# Shaping a minibinder for an RHS repeat protein

The target is an RHS Repeat family protein from Pseudomonadota, possibly a single domain of it.

Target sequence: MNATTTLQRYFLTYRGVKLPLQFAEELAADALSNRNTYFVASYDDAGRMLRCEKRVYGEVEMSHLYTYDDAGRLVSACITIGDDEPQWMHF

Starting binder sequence: QSKKEAIIEALEELAKIDPENKELLENLIEALKSGDLSEEEILSMDVPPATNSTFAHLLVYLKHYFKKSPEARKLFEEKVKKA

All structures and outcomes here come from computer predictions, and none has been measured.

## Round 1: His64Leu

Is binding lost with His64Leu in the starting binder, our first template?

Prediction: Yes, modelled binding declines sharply.

The binder's His64, on helix 4, rests against target Ile81 and hydrogen-bonds to target Asp84. Leucine is greasy enough for the first partner but cannot bond to the second, which may explain the loss. The variant cannot be placed reliably on the target, so its contacts are unknown. We keep histidine.

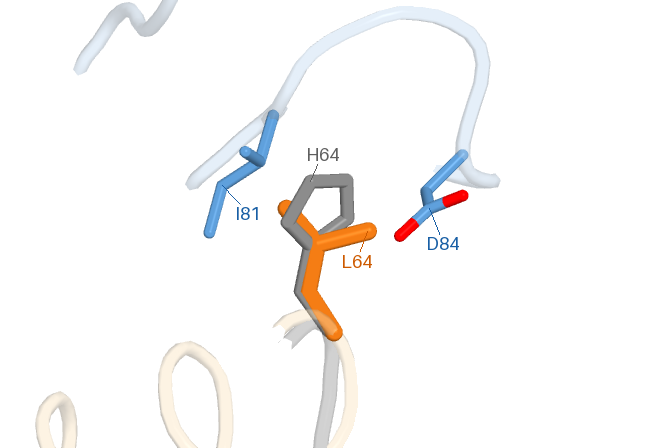
His64Leu, with the variant laid onto the earlier design's pose, showing the old side chain in gray, the new one in orange, and target Ile81 and Asp84 in blue. Only one of the repeated predictions is pictured each time, with dashes for its possible hydrogen bonds; some don't hold up in repeat predictions, and the text doesn't count them.

## Round 2: Leu58Gln/Tyr61Leu

Can Leu58Gln/Tyr61Leu be regarded as beneficial for engaging the target?

Prediction: No, the pair is expected to be detrimental.

On the template's helix 4, Leu58 touches target Val17, while Tyr61 lies against target Ile81 and hydrogen-bonds to the target's own His64. Glutamine makes a nonpolar position polar, and leucine lacks tyrosine's ring and hydroxyl. No dependable pose emerges, and either swap could be responsible. Neither is kept.

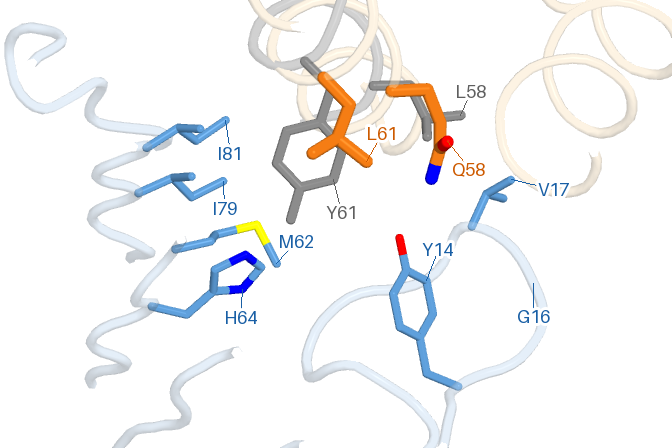
Leu58Gln/Tyr61Leu, with target residues including Val17, His64 and Ile81.

## Round 3: Thr51Leu/His64Lys

Does the Thr51Leu/His64Lys variant bind more tightly than the template?

Prediction: No, computed binding is far weaker.

Thr51, in a binder loop, makes a backbone hydrogen bond with target His90 and leans on target Phe91. Lysine at binder position 64 could in principle pair with target Asp84, but it lacks the compact ring that meets target Ile81. The variant's placement is too uncertain to show what happens at either site, and the template stays.

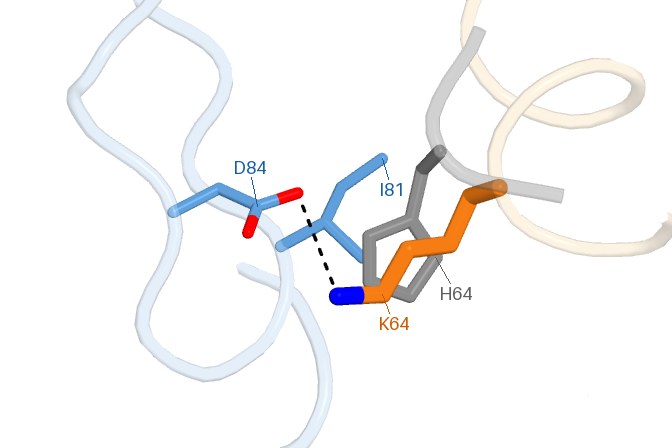
His64Lys, with target Ile81 and Asp84.

## Round 4: Asn52Lys

Which tag fits Asn52Lys: better, worse or tie?

Prediction: Better, in the model.

Neither asparagine nor lysine at this binder loop position keeps a steady contact with the target. The swap adds a positive charge, but the contacts do not explain the gain. Lys52 is carried forward, and this variant becomes the template.

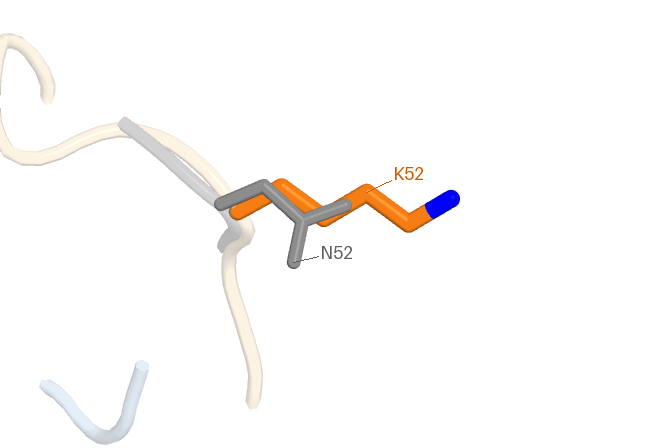
Asn52Lys, with no target residue close enough to be drawn.

## Round 5: His57Tyr

A colleague thinks the His57Tyr variant binds more poorly than the template. Is that so?

Prediction: No, predicted binding is comparable.

The binder's His57, on helix 4, hydrogen-bonds to the backbone of target Val17 and nestles among target Val17, Leu19, Ile79 and Met89. Tyrosine does all of this too, and binder Tyr61 picks up a contact with target Ile79. Either polar aromatic ring seems able to do the job. The template retains histidine.

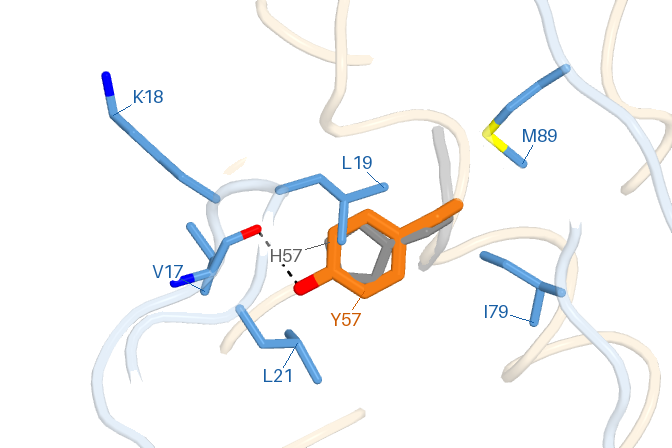
His57Tyr, with target residues including Val17, Leu19, Ile79 and Met89.

## Round 6: Tyr61Ala

Is binding lost with Tyr61Ala?

Prediction: Yes, binding is expected to decline.

Alanine only grazes target Ile81 and cannot make tyrosine's hydrogen bond to target His64. Other contacts shift both ways: binder Glu23 meets target Tyr14, for example, while binder Val60 leaves target Ile79. A methyl group is probably too short to span the gap from helix 4 to the target's strands. Tyr61 stays.

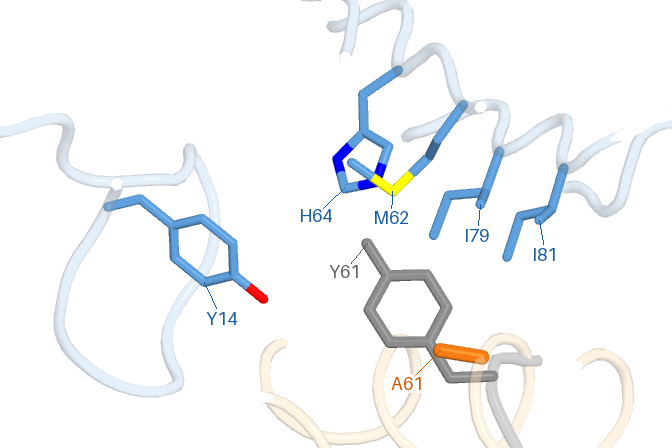
Tyr61Ala, with target residues including Met62, His64 and Ile81.

## Round 7: Val47Gln

Can Val47Gln be counted as a benefit?

Prediction: No, the model finds it inconsequential.

Val47, in the binder loop, sits against target Met89, whereas the polar glutamine finds no lasting partner. Binder Thr51 also loses its hold on target His90 and Phe91, and binder His57 leaves target Ile79. That all this costs so little suggests these contacts are not essential. The template is unchanged.

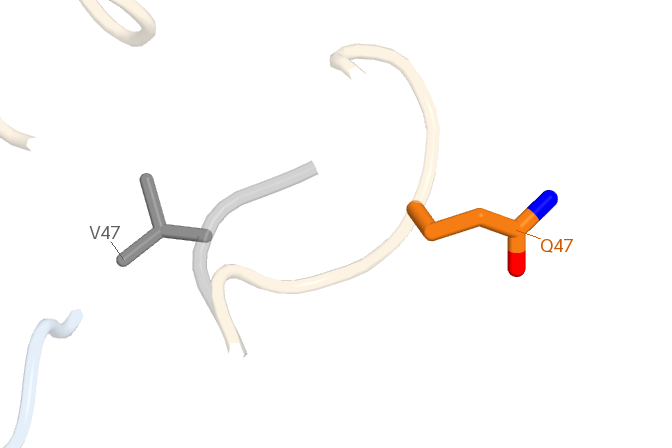
Val47Gln, with the old binder laid onto the new pose and no target residue near enough to draw.

## Round 8: Thr51His/His64Ile

Does Thr51His/His64Ile give tighter binding than the template?

Prediction: No, modelled binding is much weaker.

The variant has no trustworthy pose, so we cannot tell whether binder position 51 still meets target His90 and Phe91. Isoleucine at binder position 64 cannot hydrogen-bond to target Asp84, and its branched shape suits a helix less well. Round 1 makes that swap a suspect, though the two are not separated here. Both are dropped.

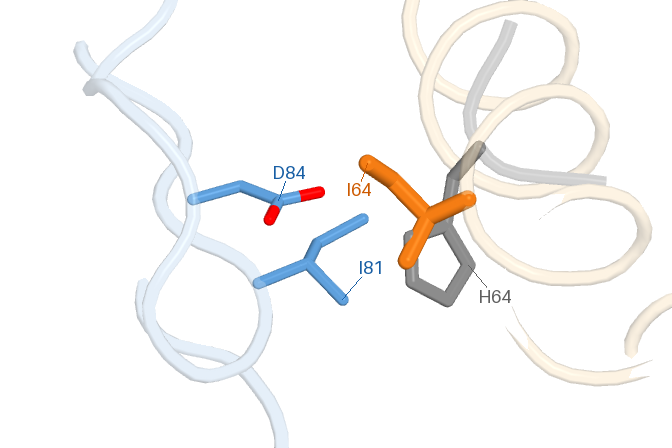
His64Ile, with target Ile81 and Asp84.

## Round 9: Tyr61Lys

How would you tag Tyr61Lys: better, worse or tie?

Prediction: Worse, as computed.

Like tyrosine, lysine touches target Ile81 and hydrogen-bonds to target His64, and it even reaches target Met62. The contacts at this position therefore do not explain the loss. Perhaps a flexible, charged chain is a poor substitute for a rigid ring on this largely nonpolar surface. We keep tyrosine.

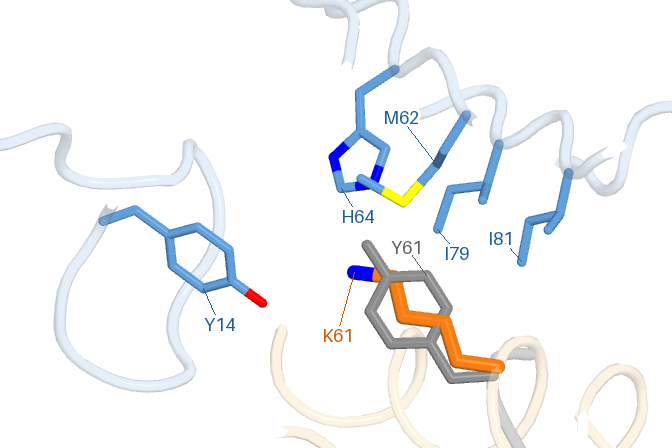
Tyr61Lys, with target residues including Met62, His64 and Ile81.

## Round 10: Lys67Ile

Is it true, as a colleague suspects, that Lys67Ile weakens binding?

Prediction: Yes, the model agrees with that colleague.

Lys67, farther along the binder's helix 4, forms a salt bridge with Asp84 in a target loop. Isoleucine is shorter and uncharged, and hardly reaches that aspartate. The missing charge pair is the likely cost, and the template keeps lysine.

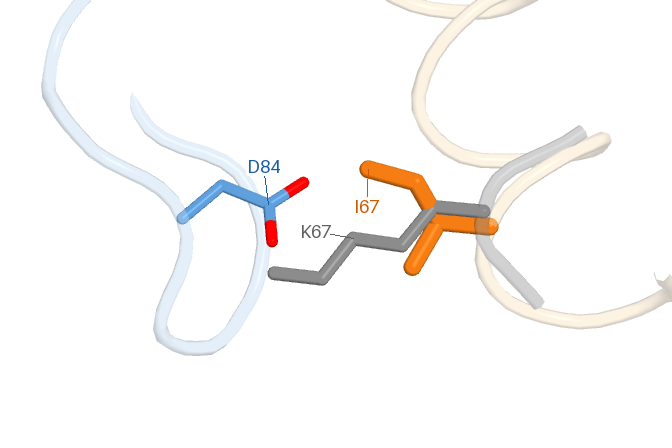
Lys67Ile, with target Asp84.

## Round 11: Thr51Ser/Thr54Arg

Does binding suffer with Thr51Ser/Thr54Arg?

Prediction: Yes, predicted binding declines.

In the binder loop, Ser51 only brushes target His90 and Phe91, where threonine has a backbone bond and packing. Arg54 still touches target Phe91, but trades packing against target Leu19 for a hydrogen bond to its backbone. Binder Val47 also parts from target Met89. Looser packing may be the cause, but neither swap can be singled out. Both threonines stay.

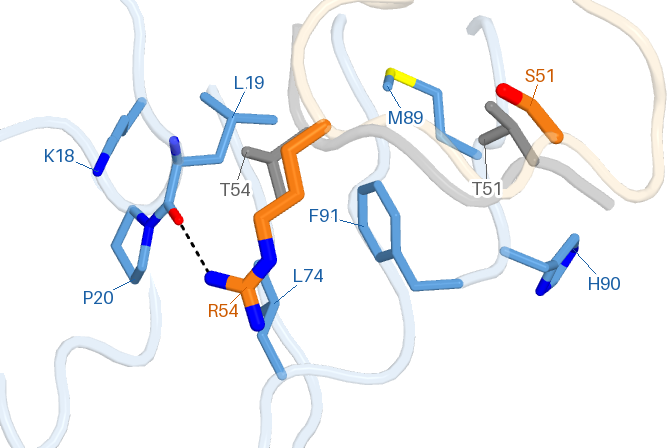
Thr51Ser/Thr54Arg, with target residues including Leu19, His90 and Phe91.

## Round 12: His64Gly

Can His64Gly be regarded as helpful to binding?

Prediction: No, it is computed to be detrimental.

Without a side chain, binder position 64 loses its hydrogen bond to target Asp84 and nearly all contact with target Ile81. Binder Tyr61 and Lys67 gain some packing, while binder Val47 and Thr54 lose some. The penalty is milder than leucine's on the earlier template, so an ill-suited side chain may cost more here than a gap. Histidine remains.

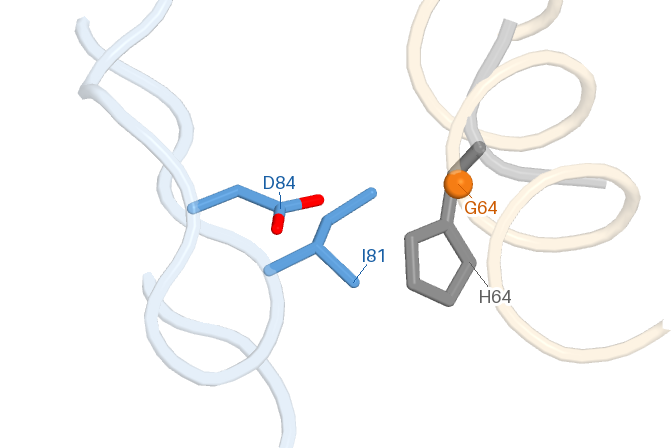
His64Gly, with target Ile81 and Asp84.

## Round 13: Ala50Gly

Does the Ala50Gly variant hold the target more tightly than the template does?

Prediction: No, binding is expected to be weaker.

Ala50, in the binder loop, scarcely meets target His90. Glycine gains a backbone hydrogen bond with that residue, while binder His57 loses touch with target Ile79. Glycine may make the loop floppier and so costlier to hold in place, outweighing the new bond. We keep alanine.

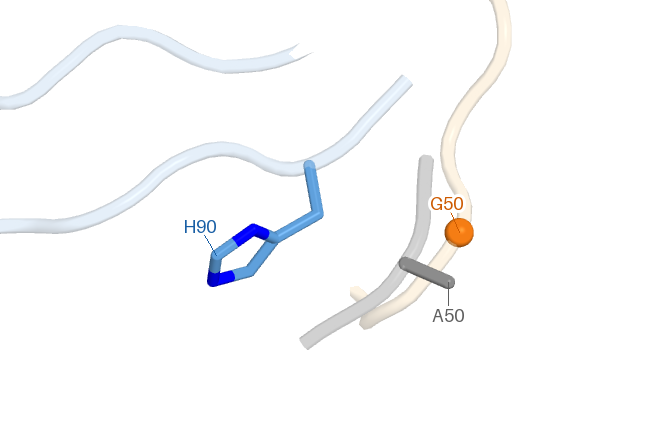
Ala50Gly, with target His90.

## Round 14: Lys67Ser

Better, worse or tie: where does Lys67Ser fall?

Prediction: Worse, according to the model.

The salt bridge to target Asp84 gives way to a glancing contact, and binder Thr54 slips off target Leu19. Polar serine and nonpolar isoleucine both fall short, which suggests that this position needs positive charge and reach. Lys67 stays.

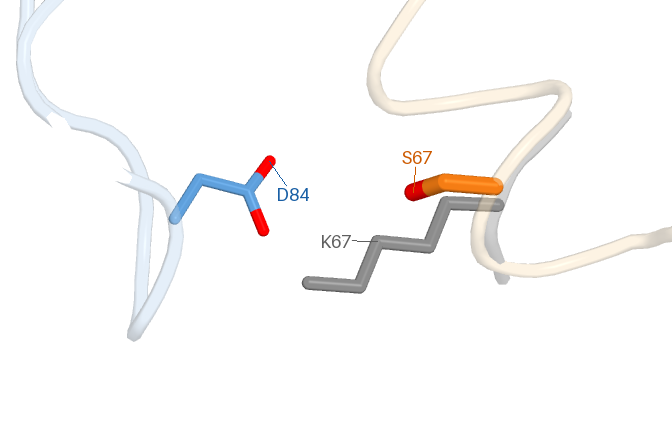
Lys67Ser, with target Asp84.

## Round 15: Pro49Thr

A colleague expects the Pro49Thr variant to bind more poorly. Would you agree?

Prediction: No, modelled binding is comparable.

The binder's Pro49 only skims target Met89 and His90. Threonine makes a backbone hydrogen bond with target His90, while binder His57 loses its packing against target Val17. As in round 13, an extra bond from this loop to the target's strand brings no net gain. The template keeps proline.

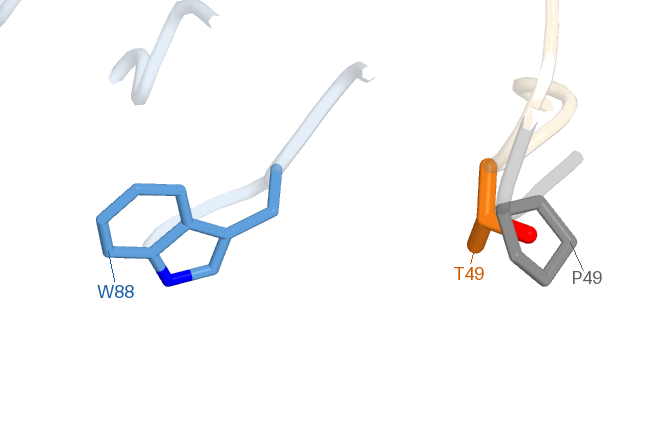
Pro49Thr, with target Trp88.

## Round 16: Lys67Arg

Is binding lost with Lys67Arg?

Prediction: No, it is preserved in the model.

Arginine forms a salt bridge with target Asp84 just as lysine does. Set beside isoleucine and serine, this supports the inference that a long, positive side chain is what matters here. With no advantage to the swap, the template retains lysine.

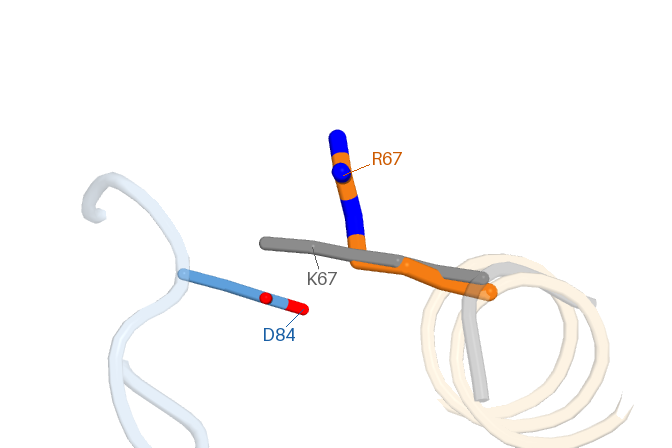
Lys67Arg, with target Asp84.

## Round 17: Phe55Ser

Can Phe55Ser be regarded as beneficial for engaging the target?

Prediction: Yes, it is expected to be beneficial.

Phe55, at the start of the binder's helix 4, lies against target Val17 and Lys18. Serine instead hydrogen-bonds to the backbone of that valine. Glu30 and Ala31 on binder helix 2 now reach target Val17, and binder Asp36 forms a salt bridge with target Lys18, although binder Thr54 and His57 give up some packing. Removing the bulky ring plausibly lets this target loop settle closer. Ser55 joins the template.

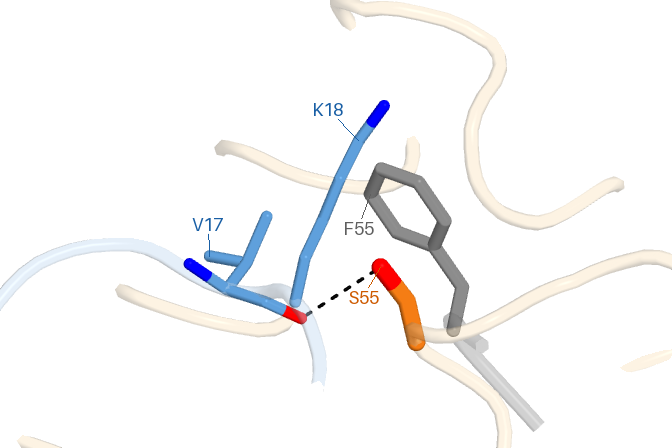
Phe55Ser, with target Val17 and Lys18.

## Round 18: His57Trp/Val60Ile

Does the His57Trp/Val60Ile variant bind more tightly than the template?

Prediction: Yes, computed binding is tighter.

In this template, binder His57 touches target Lys18, Leu19, His64 and Ile79. Tryptophan spreads its larger ring across target Tyr14, Val17, Leu19, Leu21 and Met89, and hydrogen-bonds to the Val17 backbone. One helical turn away, Ile60 keeps valine's contacts with target Ile79 and Gln87 and adds target Met89. Binder Asn27 also gains a hydrogen bond to target Tyr14. Fuller coverage of a nonpolar patch is a likely explanation, though neither swap can be credited alone. Both are kept.

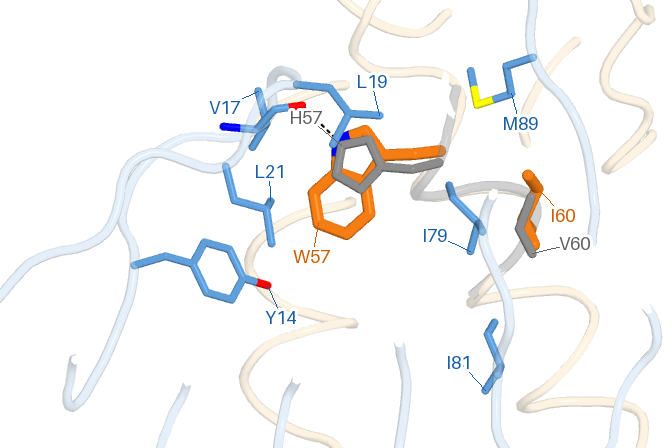
His57Trp/Val60Ile, with target residues including Tyr14, Val17, Leu19, Leu21, Ile79 and Met89.

## What does this target want from a binder?

The best design overall carries Asn52Lys/Phe55Ser/His57Trp/Val60Ile. It is predicted to bind far better than the starting binder, and its interface is modelled with confidence.

Final binder sequence: QSKKEAIIEALEELAKIDPENKELLENLIEALKSGDLSEEEILSMDVPPATKSTSAWLLIYLKHYFKKSPEARKLFEEKVKKA

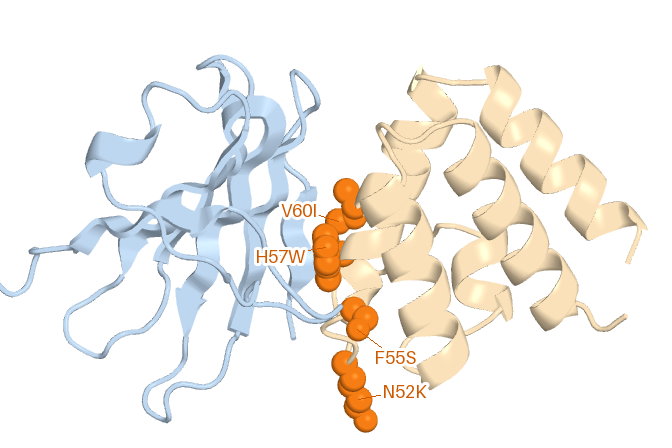
The whole final complex, with the target in pale blue, the binder in pale orange and the side chains that differ from the start as orange spheres.

The predictions favor an interface carried by the binder's helix 4. Facing the target loop around Val17, they prefer a small, polar serine to phenylalanine at position 55. Over the nonpolar patch around target Leu19, Ile79 and Met89, they favor a large aromatic that can hydrogen-bond at 57 together with a branched aliphatic at 60, as in the Trp57 and Ile60 pair.

Farther along the helix, they favor rings that both pack and hydrogen-bond: Tyr61 against target Ile81 and His64, and the binder's His64 against target Ile81 and Asp84. Position 67 needs a long, positive side chain, lysine or arginine, to pair with that same aspartate.

In the binder loop, the predictions favor Lys52 for reasons the contacts leave open, and tolerate glutamine at 47 or threonine at 49. They argue against glycine at 50, the Thr51Ser/Thr54Arg pair and an uncharged residue at 67. They also warn against giving up the tyrosine ring at 61 and, most strongly, against replacing the binder's His64 with a nonpolar side chain such as leucine.